Substitutions in an antibody Fv modelled against an AlpA family phage regulatory protein

The starting design was an antibody Fv set against two helices and an intervening loop of an AlpA family phage regulatory protein from Xanthomonadaceae. All structures and binding outcomes described here were computed, not measured.

Target sequence: MSSIPANNWALHSYPTDGSRTYPPDTMLRLNQVCEITGKKKSSLYKAIADGEFPEPKKIGKRAVAWSANVVFQWVAERPSAR

Starting design: VH: EVQLVESGGGLVQPGGSLRLSCAASGFTKKLGGMSWVRQAPGKGPEWVANIIPIFGETHYVDSVKGRFTISRDNAKNSLYLQMNSLRAEDTAVYYCARANLARNYIEYWGQGTLVTVSS VL: DIQMTQSPSSLSASVGDRVTVTCRASEFMFKRANWYQQKPGKAPKVLIYARKRPESGVPSRFSGSGSGTDFTLTISSLQPEDFATYYCQQNPEDPFTFGQGTKLEIK

Backbone model:
């Protein structure tokens, strides 16, 4: 994790690169969330059911997605820092 | 100890403005999703607005869009709600709140500050 | 325009009774219900999250259950301090829907 000025949104880029920014209201699909969290699909759904990961929003009749803001905030709140 | 302390409530006429403040203390982690939740007399709670600090995005319930603005001051660990064009139906106790995003519940609540909008 | 509907709206019971409050939610996918207790003059306090999981420090007499859109809170042996209003709640990220509340009076 790099040292960044008081605006902390830049600390939370896509997991493999600290330089990416996200437009406002970016929505992430299941495969993207699995990649970011390192969870398989079944593990992600179990975590949701267990109250260990945020629920998605409905974005269409049969489509769900997560706010990037929410997903990266969840990642930032994980207790392990190395 | 975690504390959220609201201030700025009071009596105001329709069309008036108020600014609510919330001082947060005792958190050992970064502030998470912060919200304002209101409760009208005899009614259940209603979420009003939130801000999620990682990208600073804000969201509002439809009835307050364009009238209310949520903001935060990271240096002061403070949350604000600017309320403009107030209406009688905005009368409520307003709670500063921090959500647990994974569990989708409000983990910490302040004591509440009463806003009364009346002639 | 979907709402959480609680029943009953109020309820009287004696110490030692088993009481059940129900809540109907509008959608199936990933629906989890949370339950809060609110005493007069105080902010709500979470009791149960993710349908059935007790929050830390919540007495074991409180339990949650349900599936699909129907959720229940059960108090297995009512105590005098359980006099309160109980709210169910869904997903704080959407237009948030709390139930209208169930007021529990101890007699």
């Amino acid at each position: 994790m790099s040292s960044i000025p008081a605006n902390n949104w830049a600390l939370h880029s896509y997991p493999t690169d600290g330089s990416r920014t996200y437009p406002p209201d970016t929505m992430l699909r299941l495969n993207q969330v699995c990649e970011i969290t390192g969870k398989k699909k079944s593990s992600l759904y179990k975590a949701i059911a267990d109250g260990e990961f945020p629920e998605p929003k409905k974005i269409g009749k049969r489509a769900v997605a997560w706010s990037a803001n929410v997903v990266f905030q969840w990642v930032a709140e994980r207790p392990s820092a190395r | 100890e975690v504390q959220l302390v609201e201030s700025g409530g009071g009596l105001v006429q329709p069309g008036g403005s108020l600014r609510l403040s919330c001082a947060a203390s005792g958190f050992t982690k970064k502030l998470g999703g912060m919200s304002w939740v209101r409760q009208a007399p005899g009614k259940g709670p209603e979420w009003v607005a939130n801000i999620i600090p990682i990208f600073g995005e804000t969201h509002y319930v439809d009835s307050v869009k364009g009238r209310f603005t949520i903001s935060r001051d990271n240096a002061k660990n403070s949350l604000y709600l600017q309320m403009n064009s107030l209406r009688a139906e905005d009368t409520a106790v307003y709670y500063c709140a921090r959500a647990n995003l994974a569990r989708n519940y409000i983990e910490y609540w302040g004591q509440g500050t009463l806003v009364t909008v009346s002639s | 325009d979907i709402q959480m509907t609680q029943s009953p709206s109020s309820l009287s019971a004696s110490v030692g009774d088993r009481v059940t409050v129900t809540c109907r939610a509008s959608e199936f996918m990933f629906k989890r219900a949370n339950w809060y207790q609110q005493k007069p003059g105080k902010a709500p306090k979470v009791l149960i999250y993710a349908r059935k999981r007790p929050e830390s420090g919540v007495p074991s007499r409180f339990s949650g259950s349900g599936s699909g859109t129907d959720f229940t809170l059960t108090i297995s042996s009512l105590q005098p301090e359980d006099f309160a209003t109980y709210y169910c709640q869904q997903n704080p990220e959407d237009p948030f829907t709390f139930g209208q509340g169930t007021k529990l009076e101890i007699k």

Residues are numbered sequentially along each chain. HC and LC mark the binder's heavy and light chains, and unmarked residues are the target's. HC CDR-H2 lay along the helix bearing Asn69, Phe72 and Gln73, while HC CDR-H3 reached the loop from Gly51 to Phe53. On the other helix, LC Phe30 rested against Tyr45 and Ile48 and LC Arg53 paired with Asp50; nearby, LC Arg32 paired with Glu55. Each round was compared with the baseline, the best design up to that point.

1. HC Glu57 to Ile with LC Arg32 to Asn weakened predicted affinity, and the baseline stood. HC Ile57 still touched Pro24 and Asn69 but lost the hydrogen bonds to Asn69 and the Asp25 backbone. LC Asn32 hydrogen-bonded to Glu55 and the Ile48 backbone but could not form a salt bridge. These losses probably outweighed any relief of repulsion between HC Glu57 and Asp25.

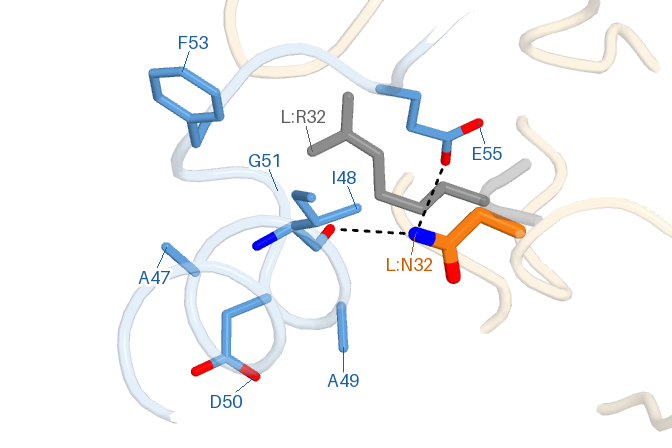
LC Arg32 to Asn near Ile48 and Glu55, with the old side chain gray, the new one orange and target residues blue. Dashes in these pictures mark polar contacts in a single prediction; the text counts only contacts that most of the models share.

2. HC Leu101 to Met with LC Tyr49 to Gln was expected to lower affinity sharply, and neither was kept. HC Leu101 in CDR-H3 had leaned on Gln73, while the framework residue LC Tyr49 only grazed Asp50. The variant could not be placed reliably, leaving no contacts to explain the decline.

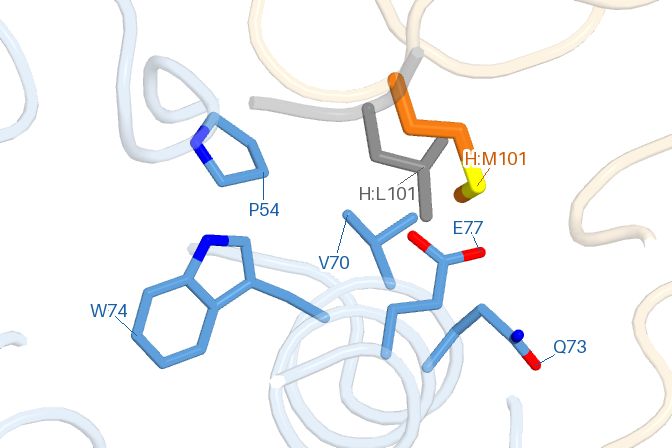
HC Leu101 to Met near Val70, Gln73 and Trp74.

3. For this binder, HC Ile52 to Tyr with LC Arg32 to Asn hindered predicted binding and was dropped. HC Tyr52 added contact with Val70, but HC Ile54 lost Asn69, Phe72 and its backbone hydrogen bond to Gln73, suggesting that the ring crowded CDR-H2. LC Asn32 again gave up the Glu55 salt bridge.

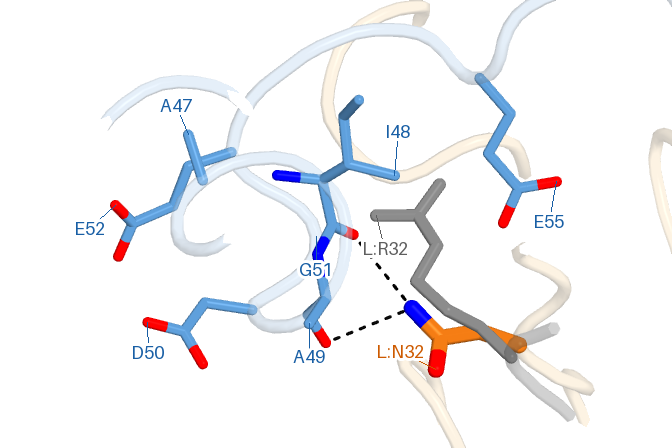
LC Arg32 to Asn near Ile48, Ala49 and Glu55.

4. HC Arg103 to Thr with LC Phe30 to Leu was a heavy loser for predicted binding and was discarded. HC Arg103 had lain against Gly51, and LC Phe30 against Tyr45, Ile48 and Pro56. No dependable binding mode emerged. Leucine may cover that hydrophobic patch less well, although its effect was not isolated.

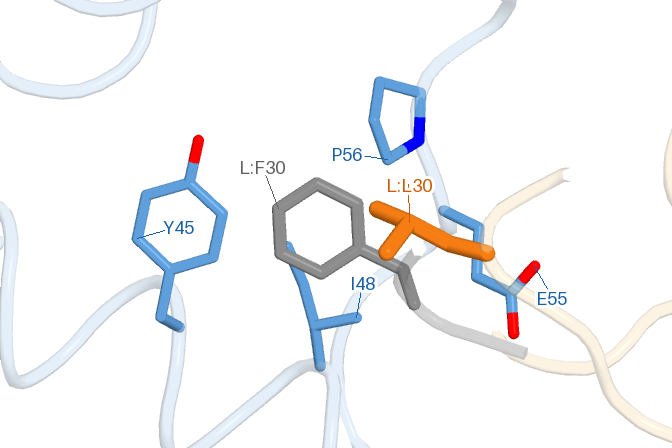
LC Phe30 to Leu beside Tyr45, Ile48 and Pro56.

5. HC Leu31 to Arg with HC Gly33 to Ala made predicted binding stronger, giving a new baseline. In CDR-H1, HC Leu31 had only brushed Gln73, whereas HC Arg31 hydrogen-bonded to it through its own backbone. HC Ala33, like the glycine, hardly met Glu77, and HC Glu57 lost touch with Pro24. The backbone bond suggested a better-seated loop, but neither substitution could be credited alone.

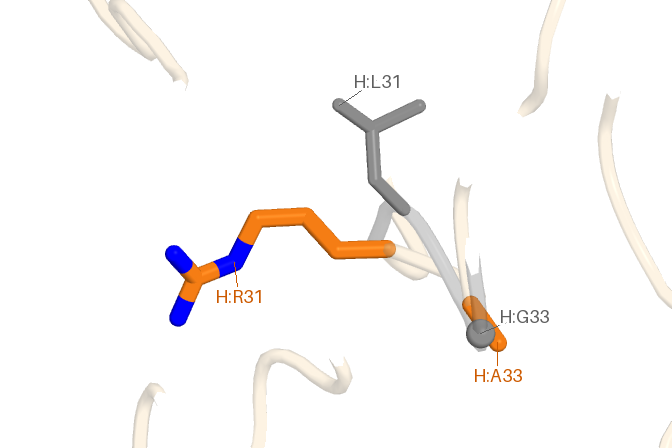
HC Leu31 to Arg and HC Gly33 to Ala, with no target residue close enough to be drawn.

6. Following HC Glu57 to Val with HC Asn104 to Trp, the complex showed greatly impaired predicted binding, and the baseline was retained. HC Val57 touched Pro24 but lost Asn69, hydrogen bond included. HC Asn104 had skimmed Pro54 and Glu55, and the tryptophan found no lasting partner. The variant apparently traded a polar contact for bulk that the target did not use.

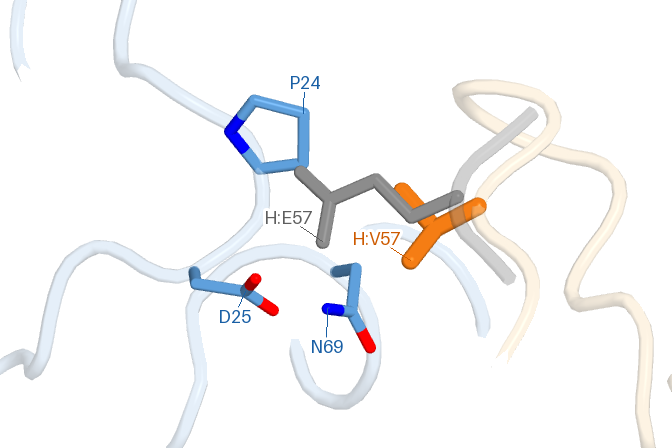
HC Glu57 to Val near Pro24, Asp25 and Asn69.

7. HC Ala102 to Ile with LC Arg53 to Lys markedly weakened predicted affinity and was set aside. HC Ile102 extended alanine's contacts with Glu52 and Phe53 to Pro54 and Trp74, while LC Lys53 moved the salt bridge from Asp50 to Glu52. The binder shifted, and HC Ile52 and HC Pro53 lost their hold on Gln73. Local gains thus seemed to come at the expense of CDR-H2.

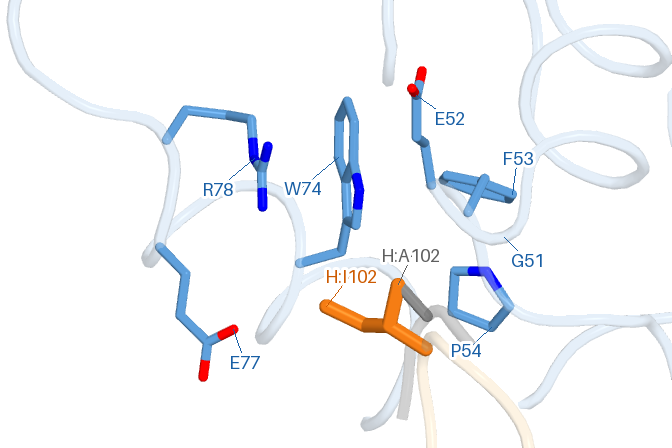
HC Ala102 to Ile near Glu52, Phe53, Pro54 and Trp74.

8. HC Lys29 to Trp with HC Leu101 to Ile was expected to raise affinity, and both entered the baseline. Neither residue at HC position 29 made stable contact with the target. HC Ile101 kept Gln73 and added Trp74. HC Lys30 took over the backbone hydrogen bond to Gln73 from HC Arg31, which now engaged Glu77. The branched isoleucine may have fitted the helix better, though HC Trp29 could have helped by reshaping CDR-H1.

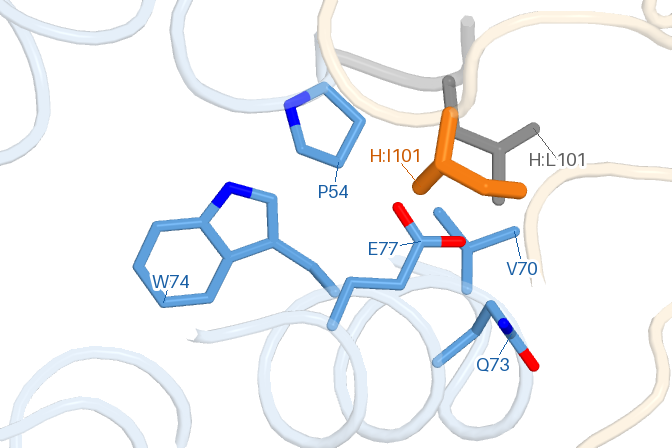
HC Leu101 to Ile beside Gln73 and Trp74.

9. For this binder, LC Phe30 to Tyr with LC Tyr49 to Trp severely hindered predicted binding, and neither was adopted. LC Tyr30 left Tyr45, Ile48 and Pro56, keeping only faint contact with Glu55, and LC Arg32 lost its bond to the Ile48 backbone. LC Trp49 settled against Asp50 and Gly51, evidently without compensating. The added hydroxyl may have suited the hydrophobic patch poorly.

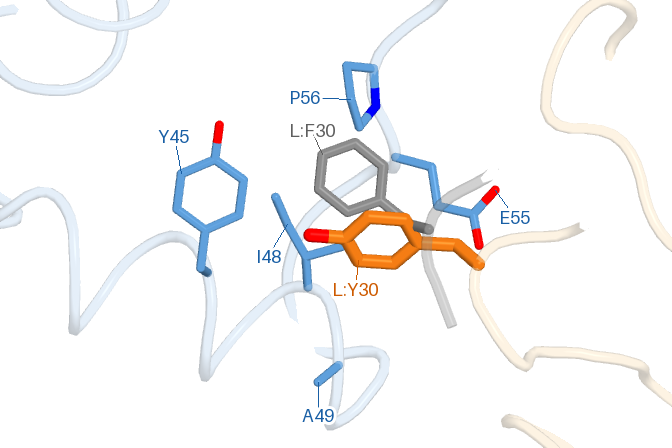
LC Phe30 to Tyr near Tyr45, Ile48, Glu55 and Pro56.

10. HC Phe55 to Gly with LC Pro92 to Asn lost by a wide margin on predicted binding, leaving the baseline unchanged. HC Phe55 had spanned Arg20, Tyr22, Asn69 and Phe72, whereas LC Pro92 in CDR-L3 lay at the fringe, near Pro56 to Lys58. The variant's position on the target was uncertain. Removing the ring plausibly removed an anchor, and replacing proline may have loosened its loop.

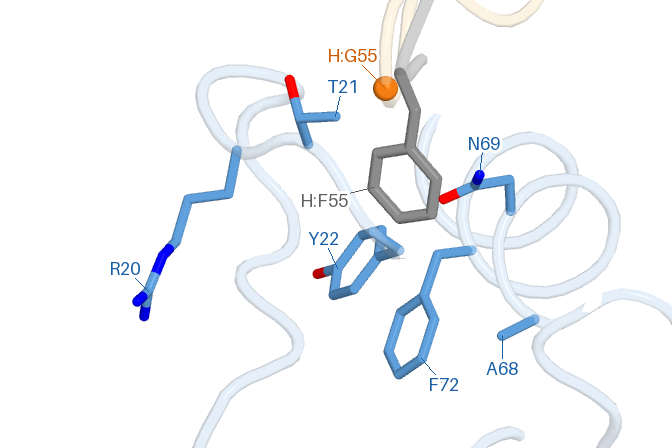
HC Phe55 to Gly near Arg20, Tyr22, Asn69 and Phe72.

11. HC Arg31 to Gln with LC Pro92 to Leu made predicted binding much weaker and was not retained. Neutral HC Gln31 still touched Glu77 but lacked arginine's salt bridge and its hydrogen bond to the Glu77 backbone. LC Leu92 made no persistent contact. The binder moved, breaking the bond between HC His59 and Asp25. Lost charge pairing was a plausible contributor.

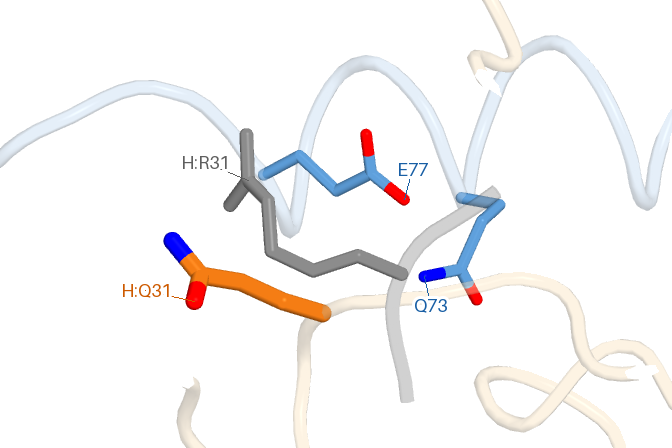
HC Arg31 to Gln near Gln73 and Glu77.

12. Following HC Ile101 to Arg with LC Asn91 to Tyr, predicted binding was badly impaired, and the baseline held. HC Ile101 had nestled against Gln73 and Trp74, while LC Asn91 scarcely reached Glu55. No trustworthy placement resulted. As with methionine in round 2, a long, flexible side chain may have fitted HC position 101 poorly, but both came with a second substitution.

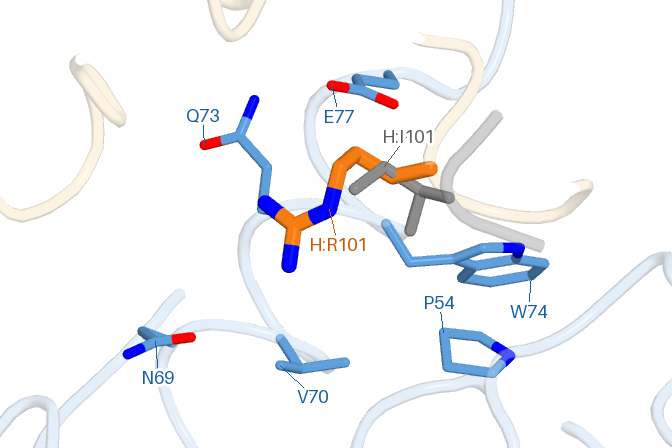
HC Ile101 to Arg near Val70, Gln73 and Trp74.

13. HC Ile52 to Leu with HC Glu57 to Ala weakened predicted affinity and was not carried forward. HC Leu52 kept Asn69 and Gln73 and added Val70. HC Ala57 touched Pro24 and Asn69 but, like isoleucine and valine before it, lacked the hydrogen bond to Asn69. HC Arg31 also let go of Glu77, so the cost may have extended into CDR-H1.

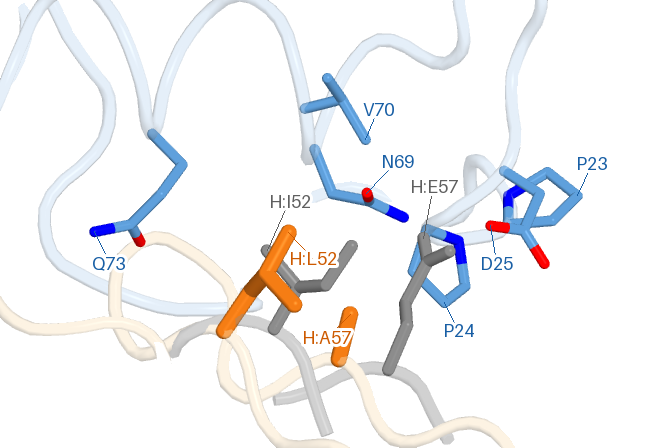
HC Glu57 to Ala and HC Ile52 to Leu near Pro24, Asn69, Val70 and Gln73.

14. HC Ile52 to Val with LC Ala50 to Leu was expected to lower affinity substantially, and both were dropped. The shorter HC Val52 kept Gln73 but no longer reached Asn69, and HC Phe55 lost Tyr22. LC Leu50, like alanine, made only glancing contacts around Ala49 and Gly51. Together with rounds 3 and 13, this suggested that isoleucine's particular shape helped seat CDR-H2.

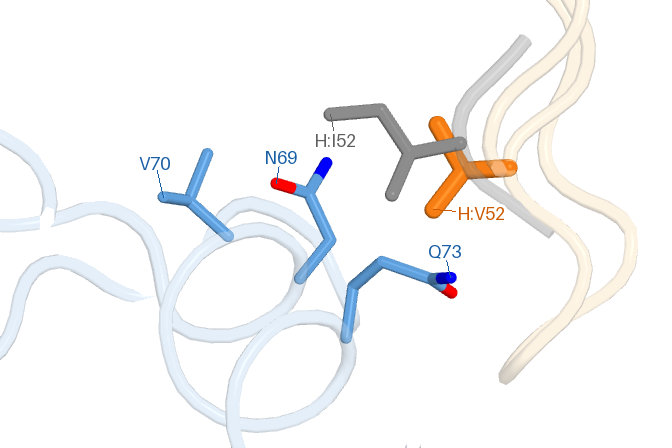
HC Ile52 to Val near Asn69, Val70 and Gln73.

15. For this binder, HC Arg31 to Ala with LC Arg53 to Val hindered predicted binding, and the baseline stayed. HC Ala31 made a backbone hydrogen bond to Gln73 but lost Glu77. LC Val53, in CDR-L2, gave up Asp50 and found no stable replacement. Removing these salt bridges to the acidic surface probably contributed to the decline.

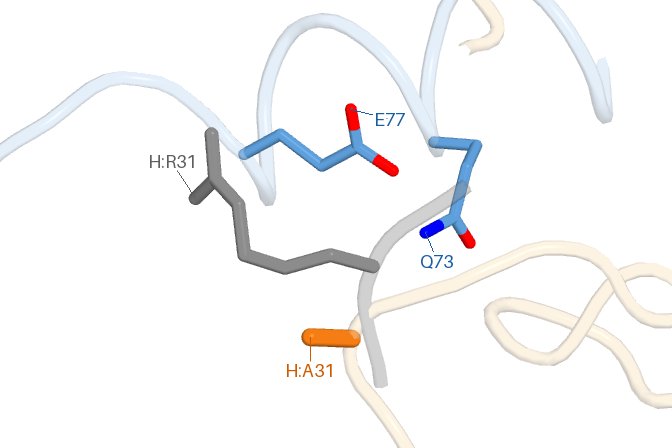
HC Arg31 to Ala near Gln73 and Glu77.

The best design overall came from round 8 and carried HC Lys29 to Trp, HC Leu31 to Arg, HC Gly33 to Ala and HC Leu101 to Ile. Its interface was modelled with confidence, and its predicted binding was far better than that of the start.

Final design: VH: EVQLVESGGGLVQPGGSLRLSCAASGFTWKRGAMSWVRQAPGKGPEWVANIIPIFGETHYVDSVKGRFTISRDNAKNSLYLQMNSLRAEDTAVYYCARANIARNYIEYWGQGTLVTVSS VL: DIQMTQSPSSLSASVGDRVTVTCRASEFMFKRANWYQQKPGKAPKVLIYARKRPESGVPSRFSGSGSGTDFTLTISSLQPEDFATYYCQQNPEDPFTFGQGTKLEIK

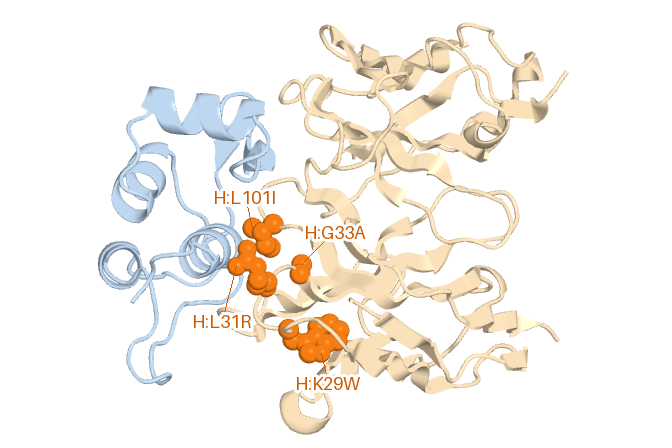
The final complex, with the target pale blue, the binder pale orange and side chains that differ from the start as orange spheres.

Because substitutions came in pairs, preferences at single positions remain inferences. The predictions favored hydrophobic cover along the helix from Asn69 to Trp74, supplied by HC Ile52, HC Ile54, HC Phe55 and HC Ile101, with backbone hydrogen bonds from HC Lys30 and HC Ile54 to Gln73. They also favored a plain aromatic ring at LC position 30 against Tyr45, Ile48 and Pro56, and a small residue at HC position 102. Polar contacts completed the interface: HC Arg31 with Glu77, LC Arg32 with Glu55, LC Arg53 with Asp50, and HC Glu57 with Asn69 despite the nearby Asp25. The predictions argued against replacing those arginines, making HC position 57 nonpolar, lengthening the side chain at HC position 101, or gaining local contacts at the cost of the CDR-H2 fit.